Interviewer: One arginine on a strand of the target lies among the antibody's valine, tyrosine, glutamate and lysine side chains. That target is a Zn-ribbon domain-containing OB-fold protein from Hyphomicrobiales.

Its sequence is: MASLTEALDHQPETGAFWDALAQGRFLLRHCRTCERAHWYPRAVCPHCAGTDTEWREASGKGRIYSYSISRTVQPQYAIAYVTLAEGPTMMTNIVDGDLERIAIDAAVELAPGHSVEGTALPVFRLMCLERDED

The starting antibody Fv is: VH: QVELVQSGAEVKKPGESLKISCKGSGYTFTNSGIGWVRQAPGKGLEWMGEIDLYKNRIEYSPSFQGQVTISADKSISTAYLQWSSLKASDTAMYYCAREHLVYMNLYYWGQGTLVTVSS VL: DIALTQPASVSGSPGQSITISCTGTSSDNANMKYVSWYQQHPGKAPKLMIYEVSKRRSGVSNRFSGSKSGNTASLTISGLQAEDEADYYCSSVDTFGGIYVFGGGTKLTVL

Folding the sequences together gives this model.
């Protein structure tokens, strides 16, 4: 419920993010001053306070940093902090998967997800990637 | 048992076309990327571009954009590197490598294809 | 664009430790977390040794270690052996483009 990305604030400056997400595309805000991407895609960089920031299309890929599974409710759900390939860590839900396969450092990708009102949400699912061999 | 097997060495003249191949086995071909790496004689490694077989995307290094074509045939687990008109400066060893889509490394490499372009 | 600078050559005697540096430009501060190191013997394909700065590929000797400070990554080879004589390349990734970049390579000579 409140643990999903529902806490995201739909500010005027984030409209491009939500429009792209509705099309299955994931944008991040990139600061040209410090060369770092940030989550909570605000126009002002949280790392250096710079205002020279732009939208860039991100991969939609990441790795689980940490997670929590609620097993006392039905349907069961997972909250995770996901470190995106581009650097930022974001809180999200892990969907469309076997909750038993959730693990630290597991590969995830942007997945389809919508609020009850039909608004696209930035949720992630486990990728079925093969391990490197010894 | 992951293996990348490349097509054999080529001797060509300037202006000729060429398509070289890289066949993957021992893994799920569509769950990875294939990158192409050039090494001119006595020189270092240069990343040319990739095909992401999971998302069906092709990315080129800016230095190679428009110079080569990268493609794949998923039904035979084979990636390709192609020139429409070879130049003498295309003489090099060409490697394919399997790219891990999340951990961003080149873990498995083909044996290389030597391409020699001379008049 | 990321540029990675390596020394052209390094040398050491058997049993010694050596370090090979890999420096990004001062403007490329975002991408050094994906540094990998490759070993290439003459006539052979490169072999991944180290990835994500300091993680060893399975089967690679613990004589090989990786580290980073600021924009400089380092490969350290301890207990130097004759078979370590090879070319060594660092690489990194421009995260938004998915573009790999290699350093110019370092020739290691074992005296």
């Amino acid at each position: 419920m409140a643990s999903l990305t529902e806490a995201l604030d739909h500010q005027p400056e984030t409209g491009a993010f939500w429009d792209a997400l509705a099309q299955g595309r994931f944008l991040l805000r990139h600061c040209r001053t410090c060369e770092r991407a940030h989550w909570y895609p605000r126009a002002v960089c949280p790392h250096c306070a710079g205002t020279d920031t732009e939208w860039r299309e991100a991969s939609g890929k990441g790795r689980i940093y940490s997670y929590s599974i609620s097993r006392t409710v039905q349907p069961q759900y997972a909250i995770a902090y996901v470190t995106l390939a581009e650097g930022p860590t974001m809180m999200t839900n892990i969907v469309d998967g076997d909750l038993e396969r959730i693990a630290i450092d597991a590969a995830v990708e942007l997945a389809p997800g919508h609020s009850v009102e039909g608004t696209a949400l930035p949720v992630f699912r486990l990728m079925c990637l093969e391990r490197d061999e010894d | 048992q992951v293996e990348l097997v490349q097509s054999g060495a080529e001797v060509k003249k300037p202006g000729e076309s060429l398509k070289i191949s890289c066949k993957g086995s021992g893994y799920t071909f569509t769950n990875s990327g294939i990158g192409w790496v050039r090494q001119a004689p006595g020189k270092g490694l240069e990343w040319m571009g990739e095909i992401d077989l999971y998302k069906n995307r092709i990315e080129y290094s800016p230095s190679f954009q428009g110079q080569v074509t990268i493609s794949a045939d998923k039904s035979i687990s084979t990636a390709y590197l192609q020139w429409s008109s070879l130049k003498a400066s295309d003489t090099a060893m060409y490697y394919c490598a399997r790219e891990h889509l999340v951990y961003m490394n080149l873990y498995y490499w083909g044996q290389g294809t030597l391409v020699t372009v001379s008049s | 664009d990321i540029a990675l600078t390596q020394p052209a050559s390094v040398s050491g005697s058997p049993g010694q430790s050596i370090t090979i540096s890999c420096t990004g430009t001062s403007s490329d501060n975002a991408n050094m977390k994906y540094v990998s190191w490759y070993q290439q013997h003459p006539g052979k394909a490169p072999k991944l040794m180290i990835y994500e700065v300091s993680k060893r590929r399975s089967g690679v000797s613990n004589r090989f270690s990786g580290s980073k400070s600021g924009n400089t990554a380092s490969l350290t080879i301890s207990g130097l052996q004759a078979e370590d004589e090879a070319d060594y390349y660092c690489s990194s990734v421009d995260t938004f483009g998915g573009i790999y970049v290699f350093g110019g390579g370092t020739k290691l000579t074992v005296l």

How should we read the comparisons?

Designer: All structures and binding outcomes here are computed, not measured in a laboratory. Numbering is sequential along each chain. Antibody residues are marked VH or VL, and unmarked ones, like that arginine, Arg63, are the target's. Each round starts from the best design so far, the parent sequence.

Interviewer: What does VH Val102→Ile do?

Designer: It gives a poorer predicted binder. The valine, in CDR-H3, nestles against Arg63, Ala107 and Leu129. Isoleucine may be too bulky there, but its pose is too uncertain to tell.

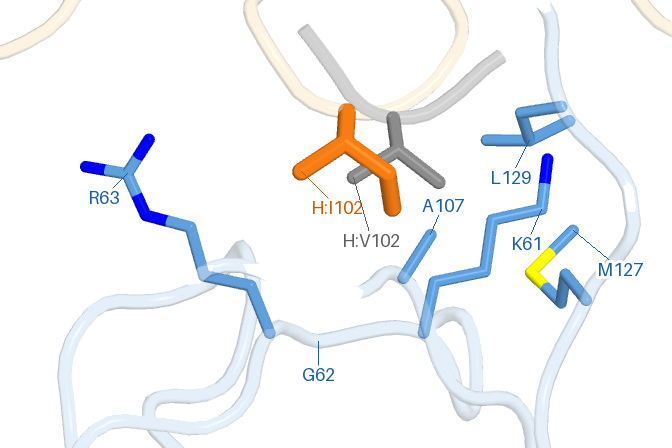
VH Val102→Ile, with the old side chain gray, the new one orange and target residues, including Arg63, Ala107 and Leu129, blue. Throughout, dashed lines are the polar contacts of just the one model drawn; only those that persist from model to model count as bonds in the text.

Interviewer: And next door, VH Tyr103→Lys?

Designer: That is also a poorer predicted binder. Tyrosine rests against Arg63 and hydrogen-bonds to the Asp105 backbone. The variant cannot be placed reliably; losing the ring and bringing positive charge near Arg63 could both hurt.

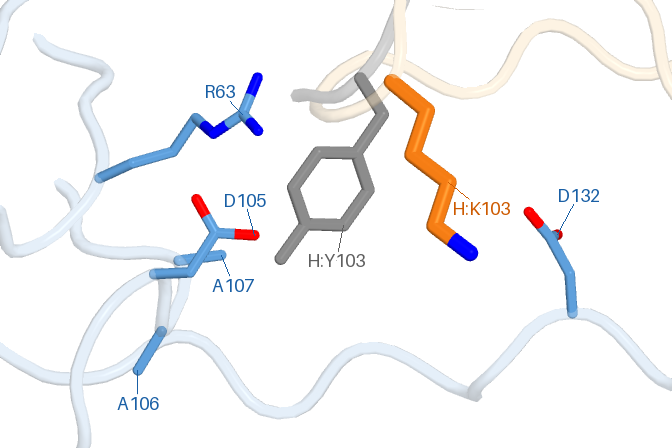
VH Tyr103→Lys laid onto the parent's pose, near Arg63, Asp105 and Asp132.

Interviewer: How about VL Ser26→His with VL Ser27→Asn?

Designer: Together they make a better predicted binder, which becomes the parent sequence. In CDR-L1, histidine lies against Glu35, where serine had no lasting contact. Asparagine grazes Cys34 and Glu35, much as its serine grazed Glu35. The added packing may help, but neither replacement is tested alone.

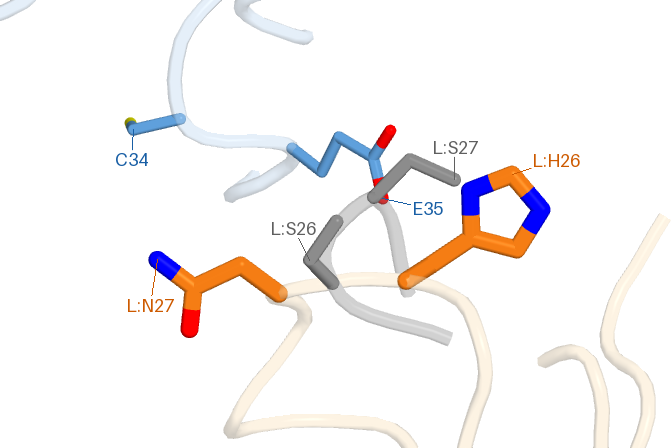
VL Ser26→His and Ser27→Asn beside Cys34 and Glu35, with the old binder laid onto the new pose.

Interviewer: What comes of VH Lys55→Arg?

Designer: It is a better predicted binder and is carried forward. In the parent, this CDR-H2 lysine forms a salt bridge with Glu109. Arginine keeps it while also meeting Lys61 and hydrogen-bonding to the Ser59 backbone, probably because its broad charged group can serve several partners. Elsewhere, CDR-H1 gains contacts with Cys128 and Glu130, while VH Asp52 and VH Arg98 lose salt bridges.

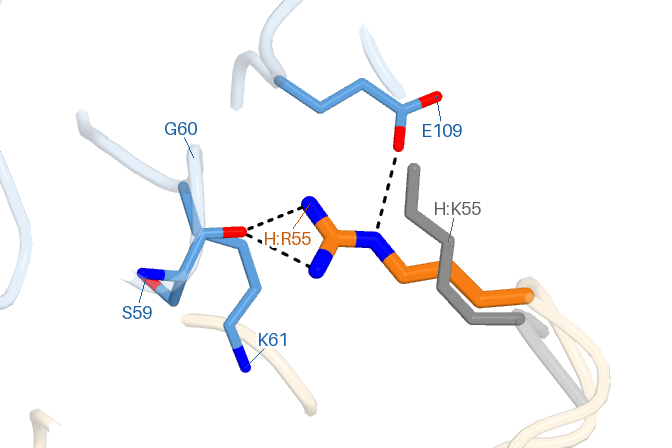
VH Lys55→Arg with Ser59, Lys61 and Glu109.

Interviewer: And VH Tyr103→His?

Designer: The result is a much poorer predicted binder, with no dependable pose. Histidine is aromatic but shorter, so perhaps it cannot both cover Arg63 and reach the Asp105 backbone as tyrosine does.

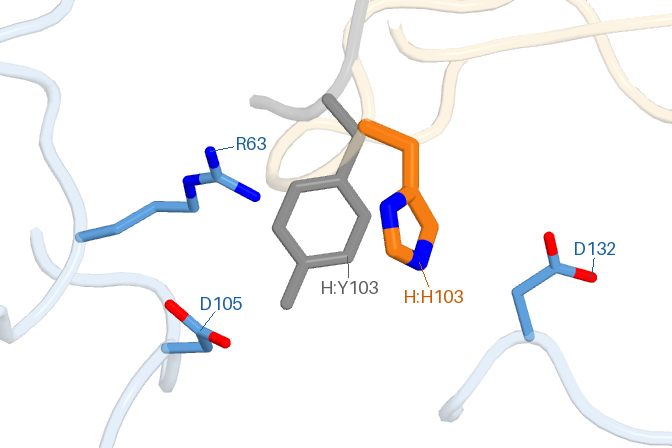
VH Tyr103→His with Arg63, Asp105 and Asp132.

Interviewer: This round pairs VH Tyr107→Arg with VL Phe96→Glu. How does it fare?

Designer: It is a far poorer predicted binder. The CDR-H3 tyrosine lies against Asp132 and Glu133. The CDR-L3 phenylalanine fills a patch formed by Leu28, His30, Ala37, Arg56, Glu57, Ala58 and Glu86. The new contacts are uncertain, and this round alone cannot divide the blame.

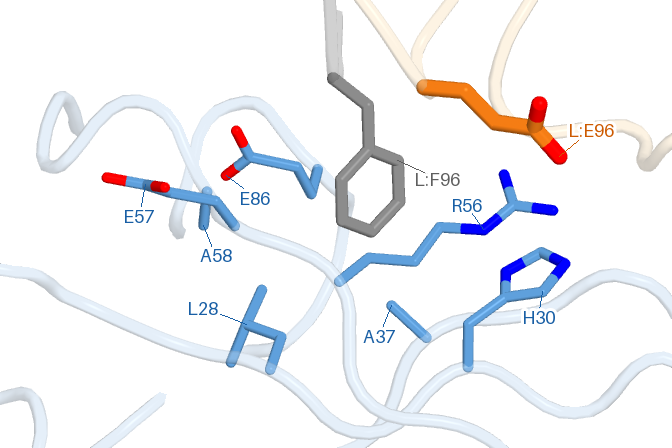
VL Phe96→Glu laid onto the parent's pose, among residues including Leu28, His30, Ala37 and Glu86.

Interviewer: What about VH Tyr107→Arg alone?

Designer: That makes a better predicted binder and the new parent sequence. Where tyrosine only touched the target's acidic tail, arginine forms salt bridges with Asp132 and Asp134 and hydrogen-bonds to the Asp132 backbone. Complementary charge is the likely benefit. This also points to VL Phe96→Glu as the previous round's problem, plausibly because glutamate suits a partly nonpolar, partly acidic patch badly.

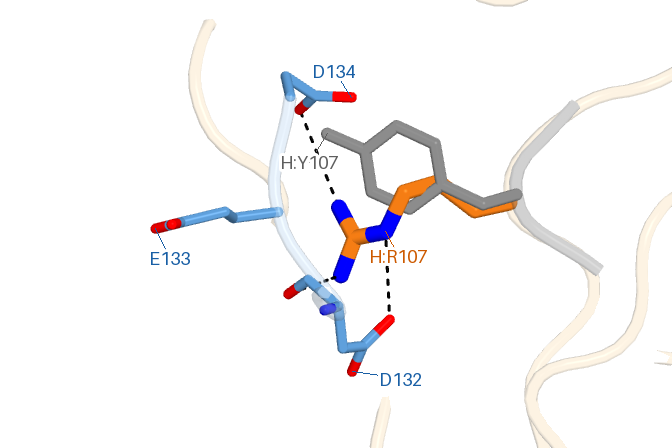
VH Tyr107→Arg with Asp132, Glu133 and Asp134.

Interviewer: What happens with VH Asn31→Ser plus VH Tyr103→His?

Designer: They yield a much poorer predicted binder. The CDR-H1 asparagine touches Leu129 and hydrogen-bonds to the backbone at Cys128 and Glu130, while the tyrosine now meets Asp132 as well as Arg63 and Asp105. No trustworthy pose emerges. Histidine was already damaging alone, so serine's effect is unknown.

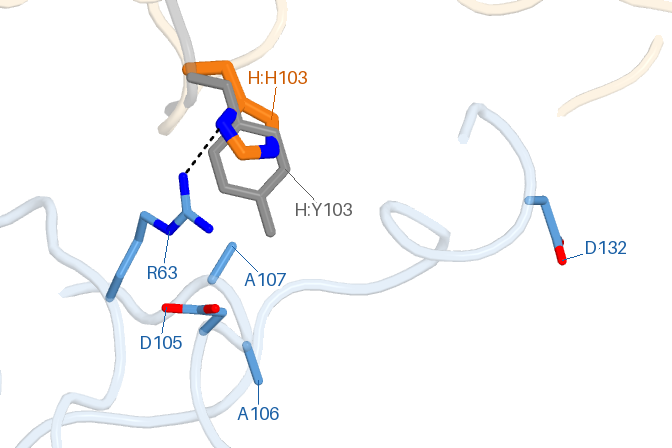
VH Tyr103→His near Arg63, Asp105, Ala107 and Asp132.

Interviewer: And VH Tyr27→Thr?

Designer: This is a poorer predicted binder. The ring leans on Glu130, whereas threonine makes no persistent contact. VH Thr28 and VH Asn31 also lose backbone hydrogen bonds to Glu130, suggesting that the ring helps seat CDR-H1. New contacts from VL Tyr51 to the tail apparently do not compensate.

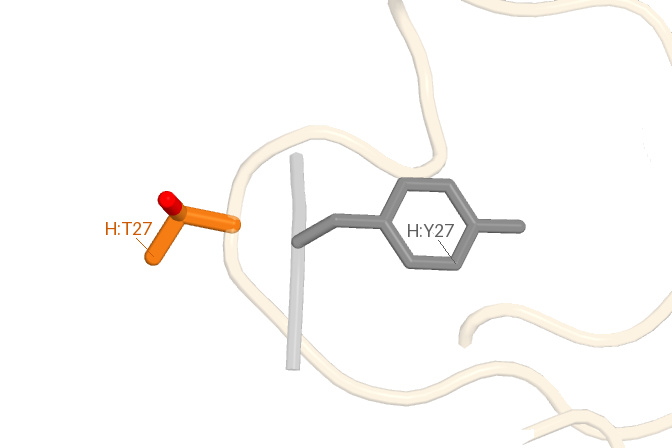
VH Tyr27→Thr, with the old binder laid onto the new pose and no target residue close enough to draw.

Interviewer: How do VH Asn105→Tyr and VL Phe96→Tyr do together?

Designer: The pair makes a poorer predicted binder. In VH, tyrosine keeps asparagine's hydrogen bond to Asp132 and adds packing there. In VL, tyrosine hydrogen-bonds to His30 but loses phenylalanine's contacts with Leu28, Ala37, Glu57 and Ala58. VH His100 also loses its hold on Leu129 and Glu130. Either replacement could be responsible.

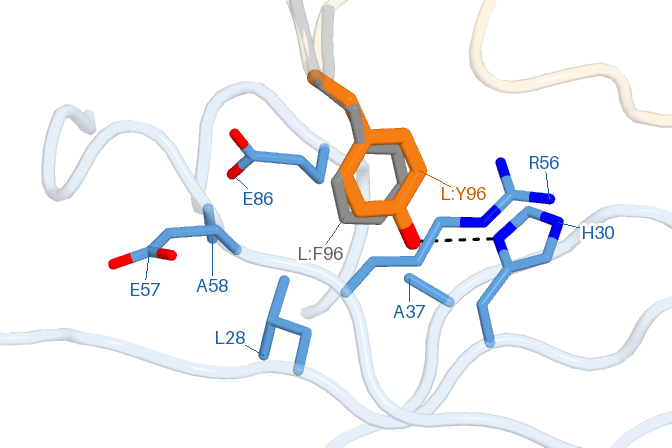
VL Phe96→Tyr among residues including Leu28, His30, Arg56 and Glu86.

Interviewer: What about VH Tyr103→His with VL Ala30→Val?

Designer: That is a far poorer predicted binder. The parent's alanine touches Glu86, and its tyrosine meets Arg63, Asp105 and Asp132. Neither new side chain can be located with confidence. Histidine could account for the loss, so we learn little about valine.

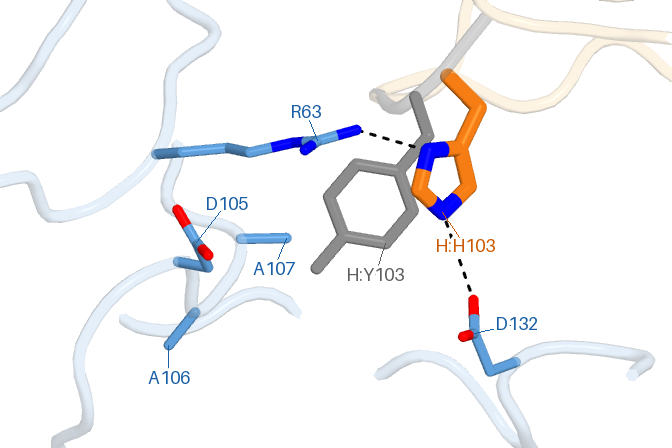
VH Tyr103→His beside Arg63, Asp105 and Asp132.

Interviewer: And VH Arg55→Asp?

Designer: A much poorer predicted binder results. Aspartate forms a salt bridge with Lys61 but gives up arginine's links to Glu109 and Ser59, and CDR-H1 loses contacts with Glu130. Although both charges are available on the target here, reaching Glu109 with a long, positive side chain seems more valuable.

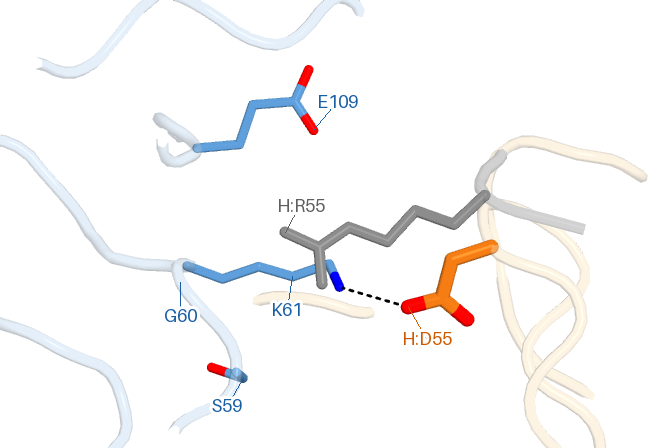
VH Arg55→Asp with Ser59, Lys61 and Glu109.

Interviewer: What does VH Thr28→Tyr give?

Designer: It gives a far poorer predicted binder. Threonine hydrogen-bonds to Glu130 through both backbone and side chain; tyrosine keeps only the backbone bond. Other VH contacts with Leu129 and Glu130 disappear too. Both residues carry a hydroxyl, but tyrosine's presumably sits too far out.

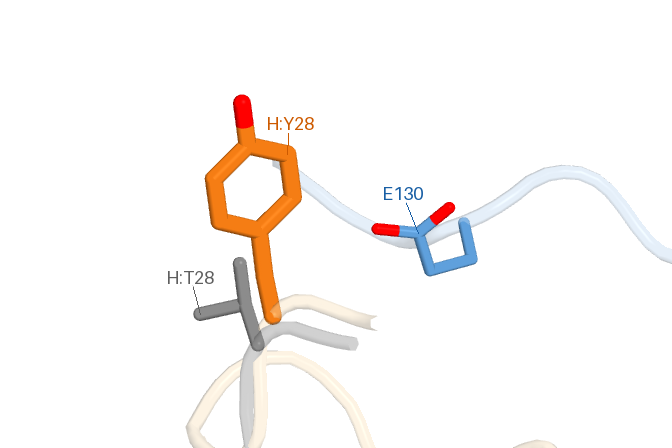
VH Thr28→Tyr beside Glu130.

Interviewer: And VH Val102→Leu?

Designer: This variant is a much poorer predicted binder. Valine is now surrounded by Lys61, Arg63, Ala107, Met127 and Leu129, and leucine yields no reliable pose. Since isoleucine also lost ground, I infer a snug site with little room for a larger side chain.

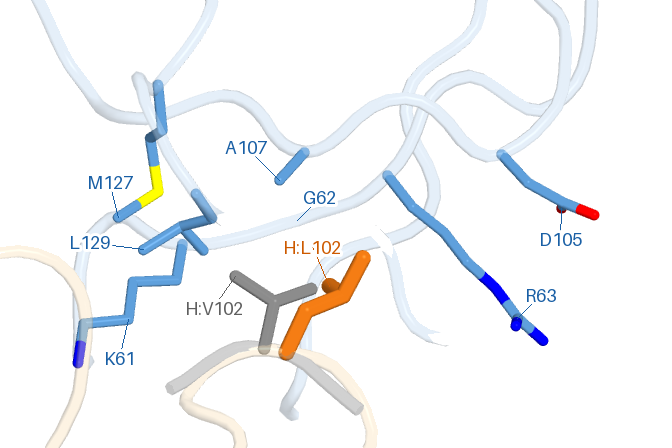
VH Val102→Leu among residues including Lys61, Arg63, Ala107, Met127 and Leu129.

Interviewer: Which design comes out best overall?

Designer: The one carrying VL Ser26→His, VL Ser27→Asn, VH Lys55→Arg and VH Tyr107→Arg. It is a far better predicted binder than the start, with a confidently modelled interface.

Its sequence is: VH: QVELVQSGAEVKKPGESLKISCKGSGYTFTNSGIGWVRQAPGKGLEWMGEIDLYRNRIEYSPSFQGQVTISADKSISTAYLQWSSLKASDTAMYYCAREHLVYMNLRYWGQGTLVTVSS VL: DIALTQPASVSGSPGQSITISCTGTHNDNANMKYVSWYQQHPGKAPKLMIYEVSKRRSGVSNRFSGSKSGNTASLTISGLQAEDEADYYCSSVDTFGGIYVFGGGTKLTVL

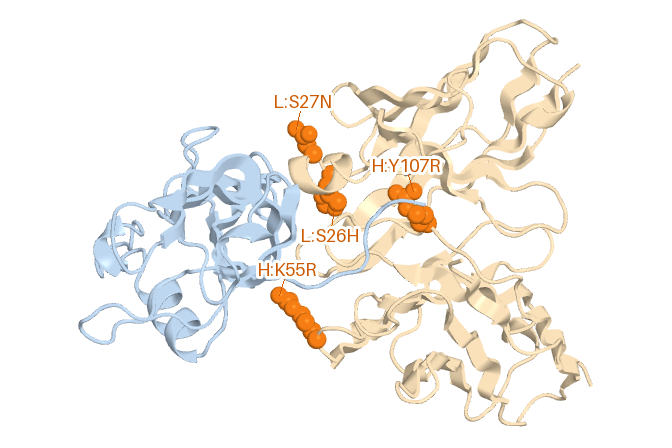
The final complex, with the target pale blue, the binder pale orange and side chains that differ from the start as orange spheres.

Interviewer: So what does this target want from a binder?

Designer: Around Arg63, the predictions favor a compact valine at VH 102 and tyrosine at VH 103. They favor arginine at VH 55, facing Glu109, and at VH 107, facing the acidic tail. Glu130 is best served by the ring of VH Tyr27 and the short hydroxyl side chain of VH Thr28. In VL, they favor phenylalanine at 96 for the patch around Leu28, and histidine and asparagine together at 26 and 27, near Glu35.

They argue against enlarging VH 102 or VH 28, shrinking VH 27 to threonine, putting lysine or histidine at VH 103, and placing negative charge at VH 55 or, probably, VL 96.